An arginine sits on a strand of our target, a CPXCG motif-containing cysteine-rich protein, in a site otherwise rich in aspartate and glutamate. Facing that site is an antibody Fv.

Here is the target: MSEPERFVDIACPYCGEWITLALDLTGGDQHYIEDCQVCCKPISVGVQWDEQGEAQVRARGQNDA

And here is the starting design: VH: QVELVQSGAEVKKPGESLKISCKGSGYTFTERIIGWVRQAPGKGLEWMGEIDVFDSKTEYSPSFQGQVTISADKSISTAYLQWSSLKASDTAMYYCARLGLSGGSGSYWGQGTLVTVSS VL: DIALTQPASVSGSPGQSITISCTGTSSDVGMYVYVSWYQQHPGKAPKLMIHENSFRKTGVSNRFSGSKSGNTASLTISGLQAEDEADYYCSSRVRRRNYIVFGGGTKLTVL

Every structure and outcome we discuss is a computed prediction, plausible but never measured. Numbering runs sequentially along each chain, and antibody residues are marked heavy-chain or light-chain. We compare each variant with the reference, meaning the best design so far.

We begin with light-chain F55R, where the phenylalanine has no lasting contact with the target. The predicted effect on binding is an increase. The arginine rests against target Gly53, and its charge probably suits the acidic neighbourhood. We carry it forward.

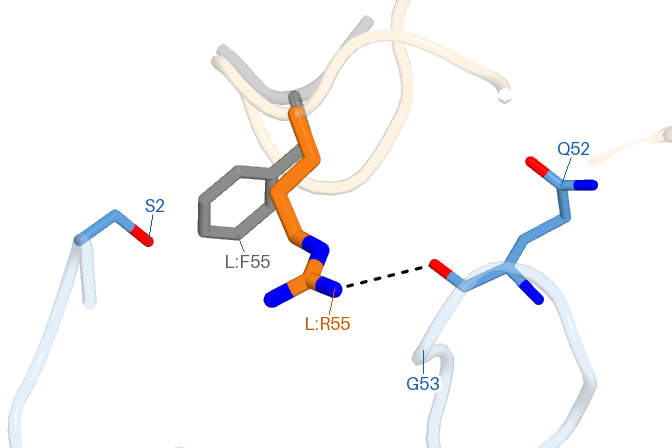
Light-chain F55R is shown with the old side chain gray, the new one orange, and target Ser2, Gln52 and Gly53 blue. Only one of the repeated predictions is pictured each time, with dashes for its possible hydrogen bonds; some don't hold up in repeat predictions, and the text doesn't count them.

Light-chain R96I replaces an arginine that lies against target Asp9 and Trp18, forms a salt bridge with Asp9, and hydrogen-bonds to Trp18 and Thr20. Judged against the reference, the modelled hold is far looser. No reliable structure emerges, but isoleucine presumably cannot supply the charge and side-chain hydrogen bonds this patch accepts. The arginine stays.

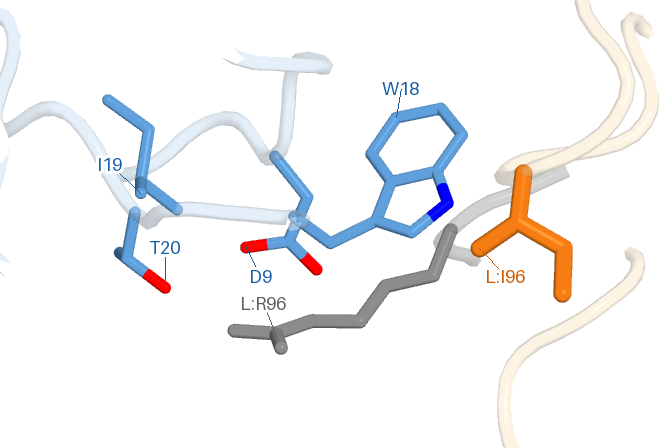
Light-chain R96I with target Asp9, Trp18, Ile19 and Thr20.

Heavy-chain R98K alters the salt-bridge partner of target Glu51. This variant is predicted to engage less strongly than the reference. Lysine keeps the bridge, but heavy-chain Tyr108 loses its hydrogen bond to Glu51, and heavy-chain Leu101 loses contacts with target Gln56 and Arg58. Arginine's broader tip may help organise the loop, so charge alone seems insufficient.

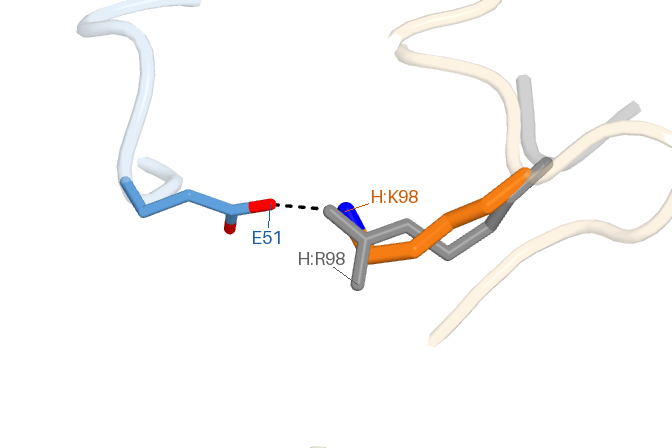
Heavy-chain R98K with target Glu51.

Heavy-chain D52N changes an aspartate paired with target Arg58. Swapping in asparagine is expected to leave a far weaker binder. There is no dependable structure to inspect, but the two side chains are so alike in shape that the missing charge is the likely cause.

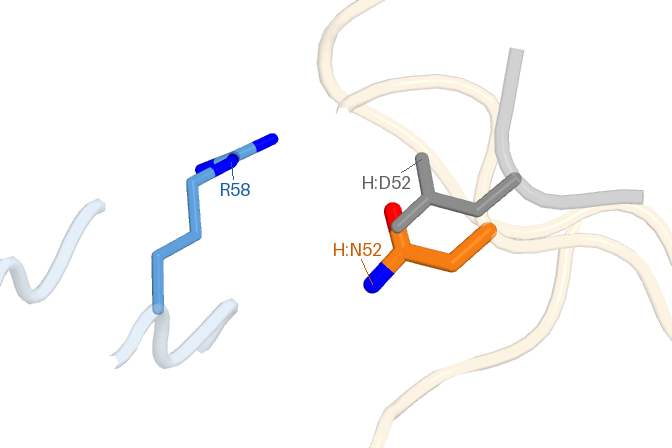
Heavy-chain D52N with target Arg58.

Heavy-chain G103Y replaces a glycine whose backbone hydrogen-bonds to target Glu54. In short, it is a predicted improvement. Tyrosine lies against target Arg6, Phe7 and Glu54 and hydrogen-bonds to the Phe7 backbone, apparently filling space that glycine leaves empty. It joins the reference.

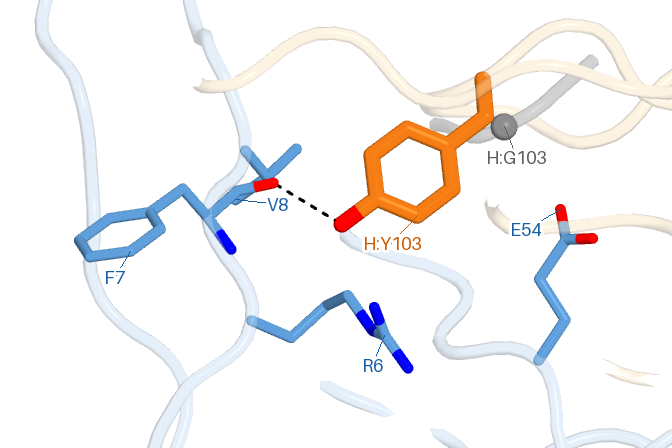
Heavy-chain G103Y with target Arg6, Phe7, Val8 and Glu54.

Now take heavy-chain R32Y, where the arginine currently leans on target Gln56. Computed binding is essentially unchanged. Tyrosine leans on the same glutamine, suggesting that this contact needs no positive charge. The reference stands.

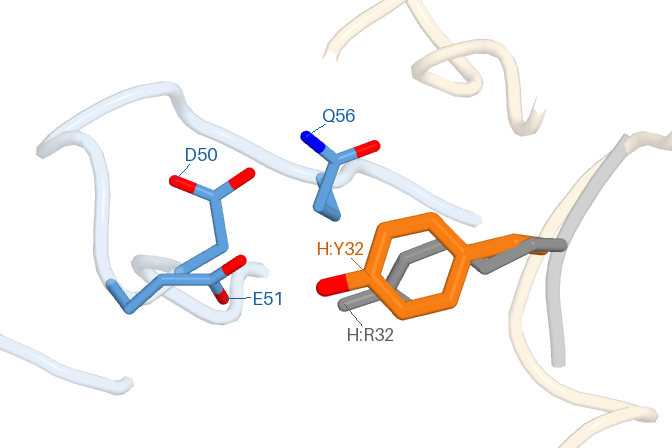
Heavy-chain R32Y with target Asp50, Glu51 and Gln56.

Heavy-chain D52T returns us to the aspartate that bridges to target Arg58. Against the reference, the predicted hold is looser. Threonine makes no persistent contact, and gains elsewhere on the heavy chain do not compensate. As with asparagine, losing the negative charge is the probable cost.

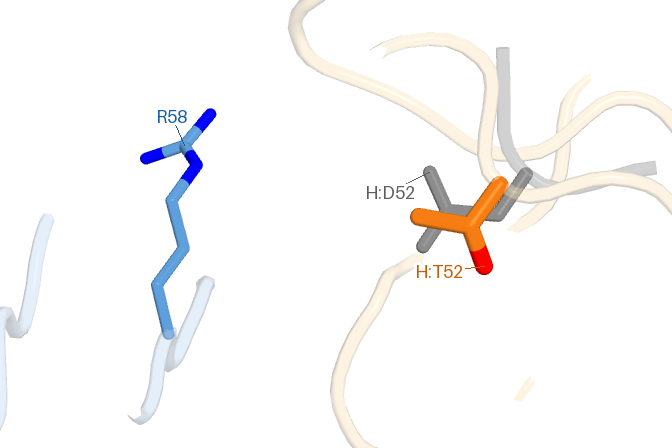
Heavy-chain D52T with target Arg58.

Heavy-chain R32Y and F54E come together, replacing the arginine beside target Gln56 and a phenylalanine lying on target Arg58 and Arg60. The variant is modelled to engage about as strongly as the reference. Tyrosine adds a hydrogen bond to target Asp50, and glutamate forms salt bridges with both target arginines. Those bridges may only repay the loss of the ring and the cost of shedding water. Neither change is kept.

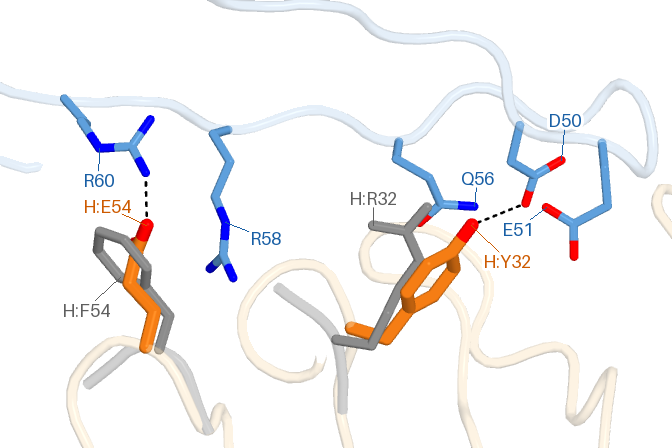
Heavy-chain R32Y and F54E with target Asp50, Glu51, Gln56, Arg58 and Arg60.

Heavy-chain G100S changes a glycine that just grazes target Glu54 and Gln56. Swapping in serine is expected to leave an equally good binder. It touches and hydrogen-bonds to Glu54, while heavy-chain Tyr103 stops packing against target Phe7, perhaps an even trade. Glycine remains.

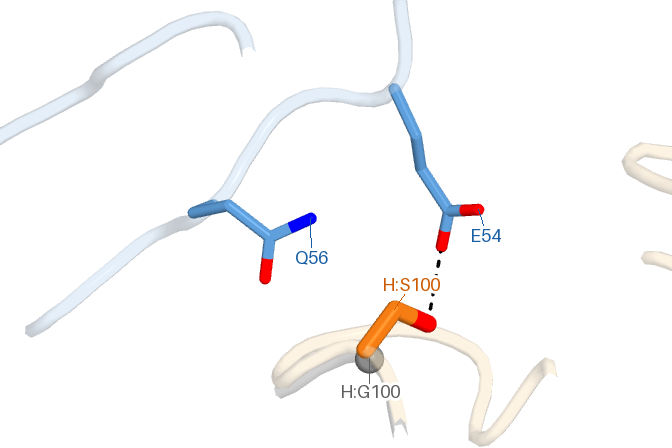
Heavy-chain G100S with target Glu54 and Gln56.

Light-chain H51Y sits in the framework, where histidine touches target Gln52 and hydrogen-bonds to Glu54. The prediction amounts to a neutral change. Tyrosine rests on both residues and bonds to the Gln52 backbone instead, seemingly exchanging one workable arrangement for another. We set it aside.

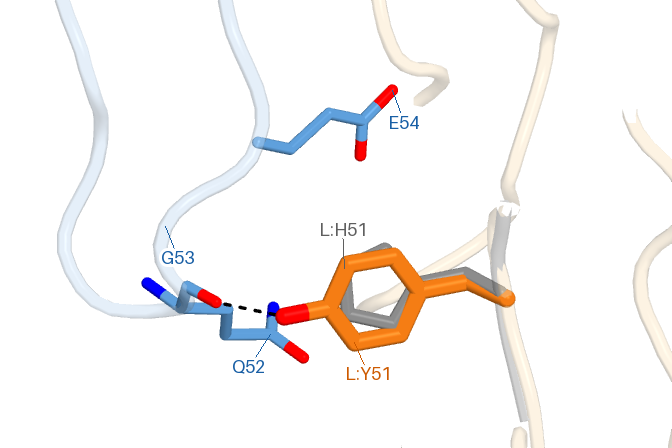
Light-chain H51Y with target Gln52, Gly53 and Glu54.

Heavy-chain S105G replaces a serine that hydrogen-bonds to target Glu54. We see no real shift in predicted binding. Glycine has no stable contact, so that bond probably contributes little. The reference keeps serine.

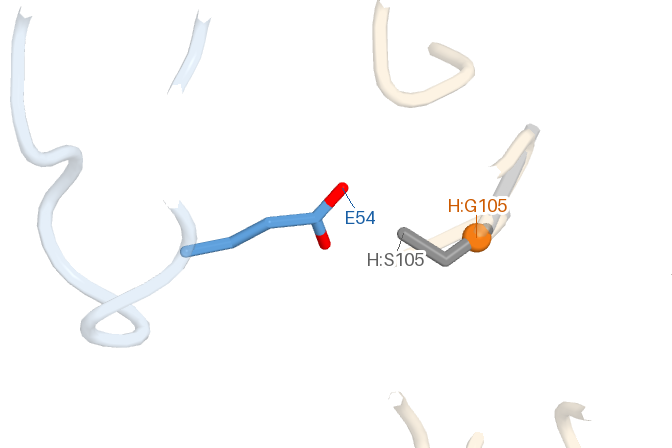
Heavy-chain S105G with target Glu54.

Heavy-chain Y103M changes the tyrosine lying against target Arg6, Phe7 and Glu54. The modelled hold is neither firmer nor looser than the reference's. Methionine still covers Arg6 and Glu54 but gives up Phe7, backbone hydrogen bond included. Bulk reaching Arg6 may therefore matter more than the hydroxyl. Tyrosine stays.

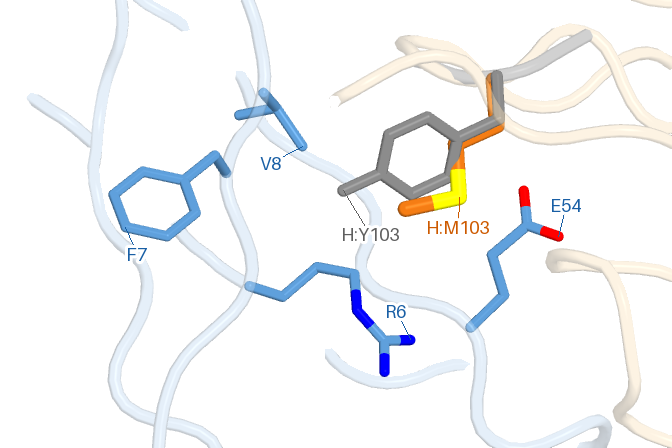
Heavy-chain Y103M with target Arg6, Phe7, Val8 and Glu54.

Next we pair heavy-chain F54Q with light-chain R95H. The phenylalanine covers target Arg58 and Arg60, while the arginine bridges to target Asp9 and hydrogen-bonds to Thr20. Predicted engagement is about as strong as the reference's. Glutamine still reaches both arginines and histidine hydrogen-bonds to Asp9, although light-chain Arg96 loses its salt bridge there. The polar substitutes seem adequate together, but neither is adopted.

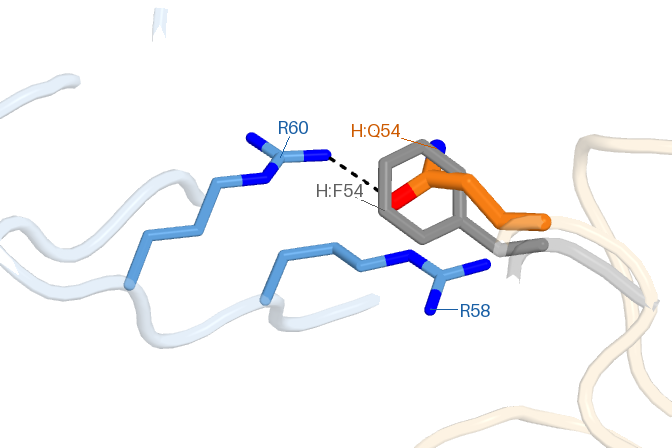
Heavy-chain F54Q with target Arg58 and Arg60.

Light-chain K57R changes a lysine resting on target Gln52. Putting in arginine is predicted to give an equally good binder. It offers the same charge and the same contact, which likely explains the tie. Lysine remains.

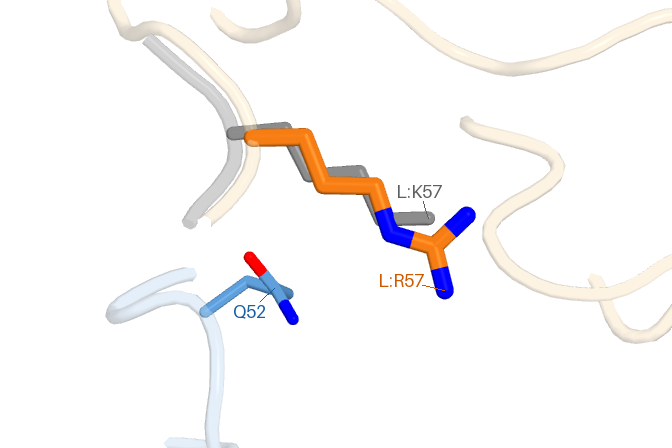
Light-chain K57R with target Gln52.

Heavy-chain Y103P revisits the tyrosine spanning target Arg6, Phe7 and Glu54. The computed verdict is a large setback. Proline touches only Glu54. Unlike methionine it falls short of Arg6, and its rigid ring may also distort the loop.

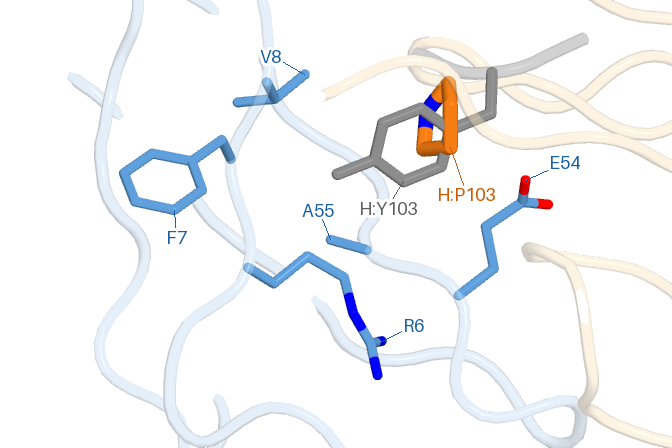
Heavy-chain Y103P with target Arg6, Phe7, Val8, Glu54 and Ala55.

Light-chain H51N and N98Y change the histidine beside target Gln52 and Glu54 and an asparagine against target Trp18. Predicted binding increases. The new asparagine keeps the Glu54 hydrogen bond, and the tyrosine lies on Trp18, while heavy-chain Tyr103 and Tyr108 gain packing against target Val8 and Gln52, respectively. An aromatic ring may suit the tryptophan, or the smaller framework residue may let its neighbours settle, but we cannot separate the two. Both are kept.

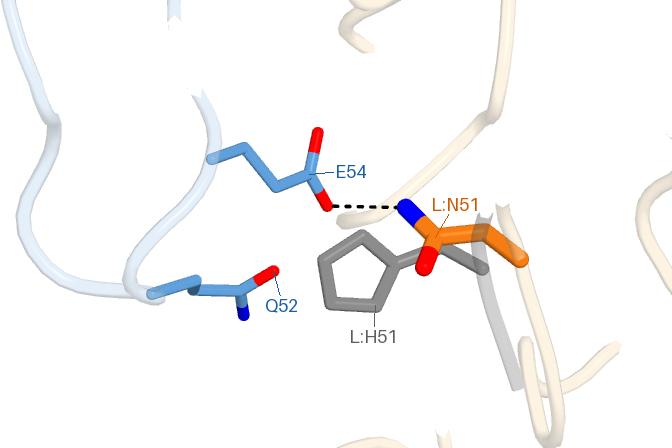
Light-chain H51N with target Gln52 and Glu54.

The best design overall thus carries heavy-chain G103Y and light-chain F55R, H51N and N98Y. It is predicted to bind far better than the start, with moderate confidence in the modelled interface.

Here is its sequence: VH: QVELVQSGAEVKKPGESLKISCKGSGYTFTERIIGWVRQAPGKGLEWMGEIDVFDSKTEYSPSFQGQVTISADKSISTAYLQWSSLKASDTAMYYCARLGLSYGSGSYWGQGTLVTVSS VL: DIALTQPASVSGSPGQSITISCTGTSSDVGMYVYVSWYQQHPGKAPKLMINENSRRKTGVSNRFSGSKSGNTASLTISGLQAEDEADYYCSSRVRRRYYIVFGGGTKLTVL

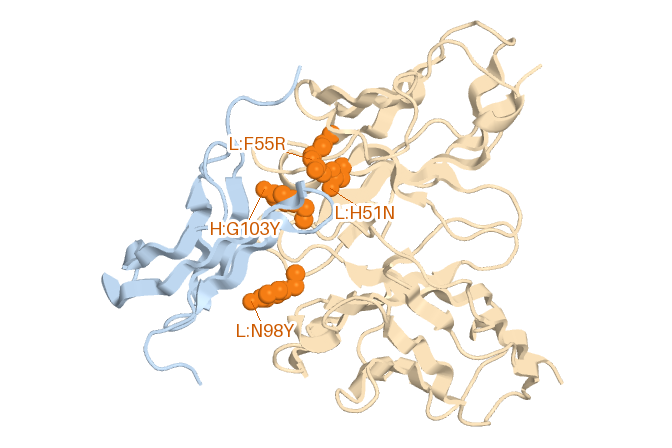
The whole final complex, with the target pale blue, the binder pale orange, and side chains that differ from the start as orange spheres.

So what does this target want? The predictions favor aspartate at heavy-chain 52 for target Arg58, arginine at heavy-chain 98 for target Glu51, and arginine at light-chain 96 for target Asp9, Trp18 and Thr20. They favor a large side chain, tyrosine or methionine, at heavy-chain 103 against target Arg6, and arginine at light-chain 55 near target Gly53. Light-chain Asn51 and Tyr98 are favored as a pair.

Heavy-chain 32, 54, 100 and 105 and light-chain 57 and 95 tolerate the changes tried, and extra polar contacts there bring no clear predicted gain. The changes to avoid are neutralising heavy-chain Asp52, shortening heavy-chain Arg98 to lysine, trading light-chain Arg96 for a hydrophobic residue like isoleucine, and putting proline at heavy-chain 103.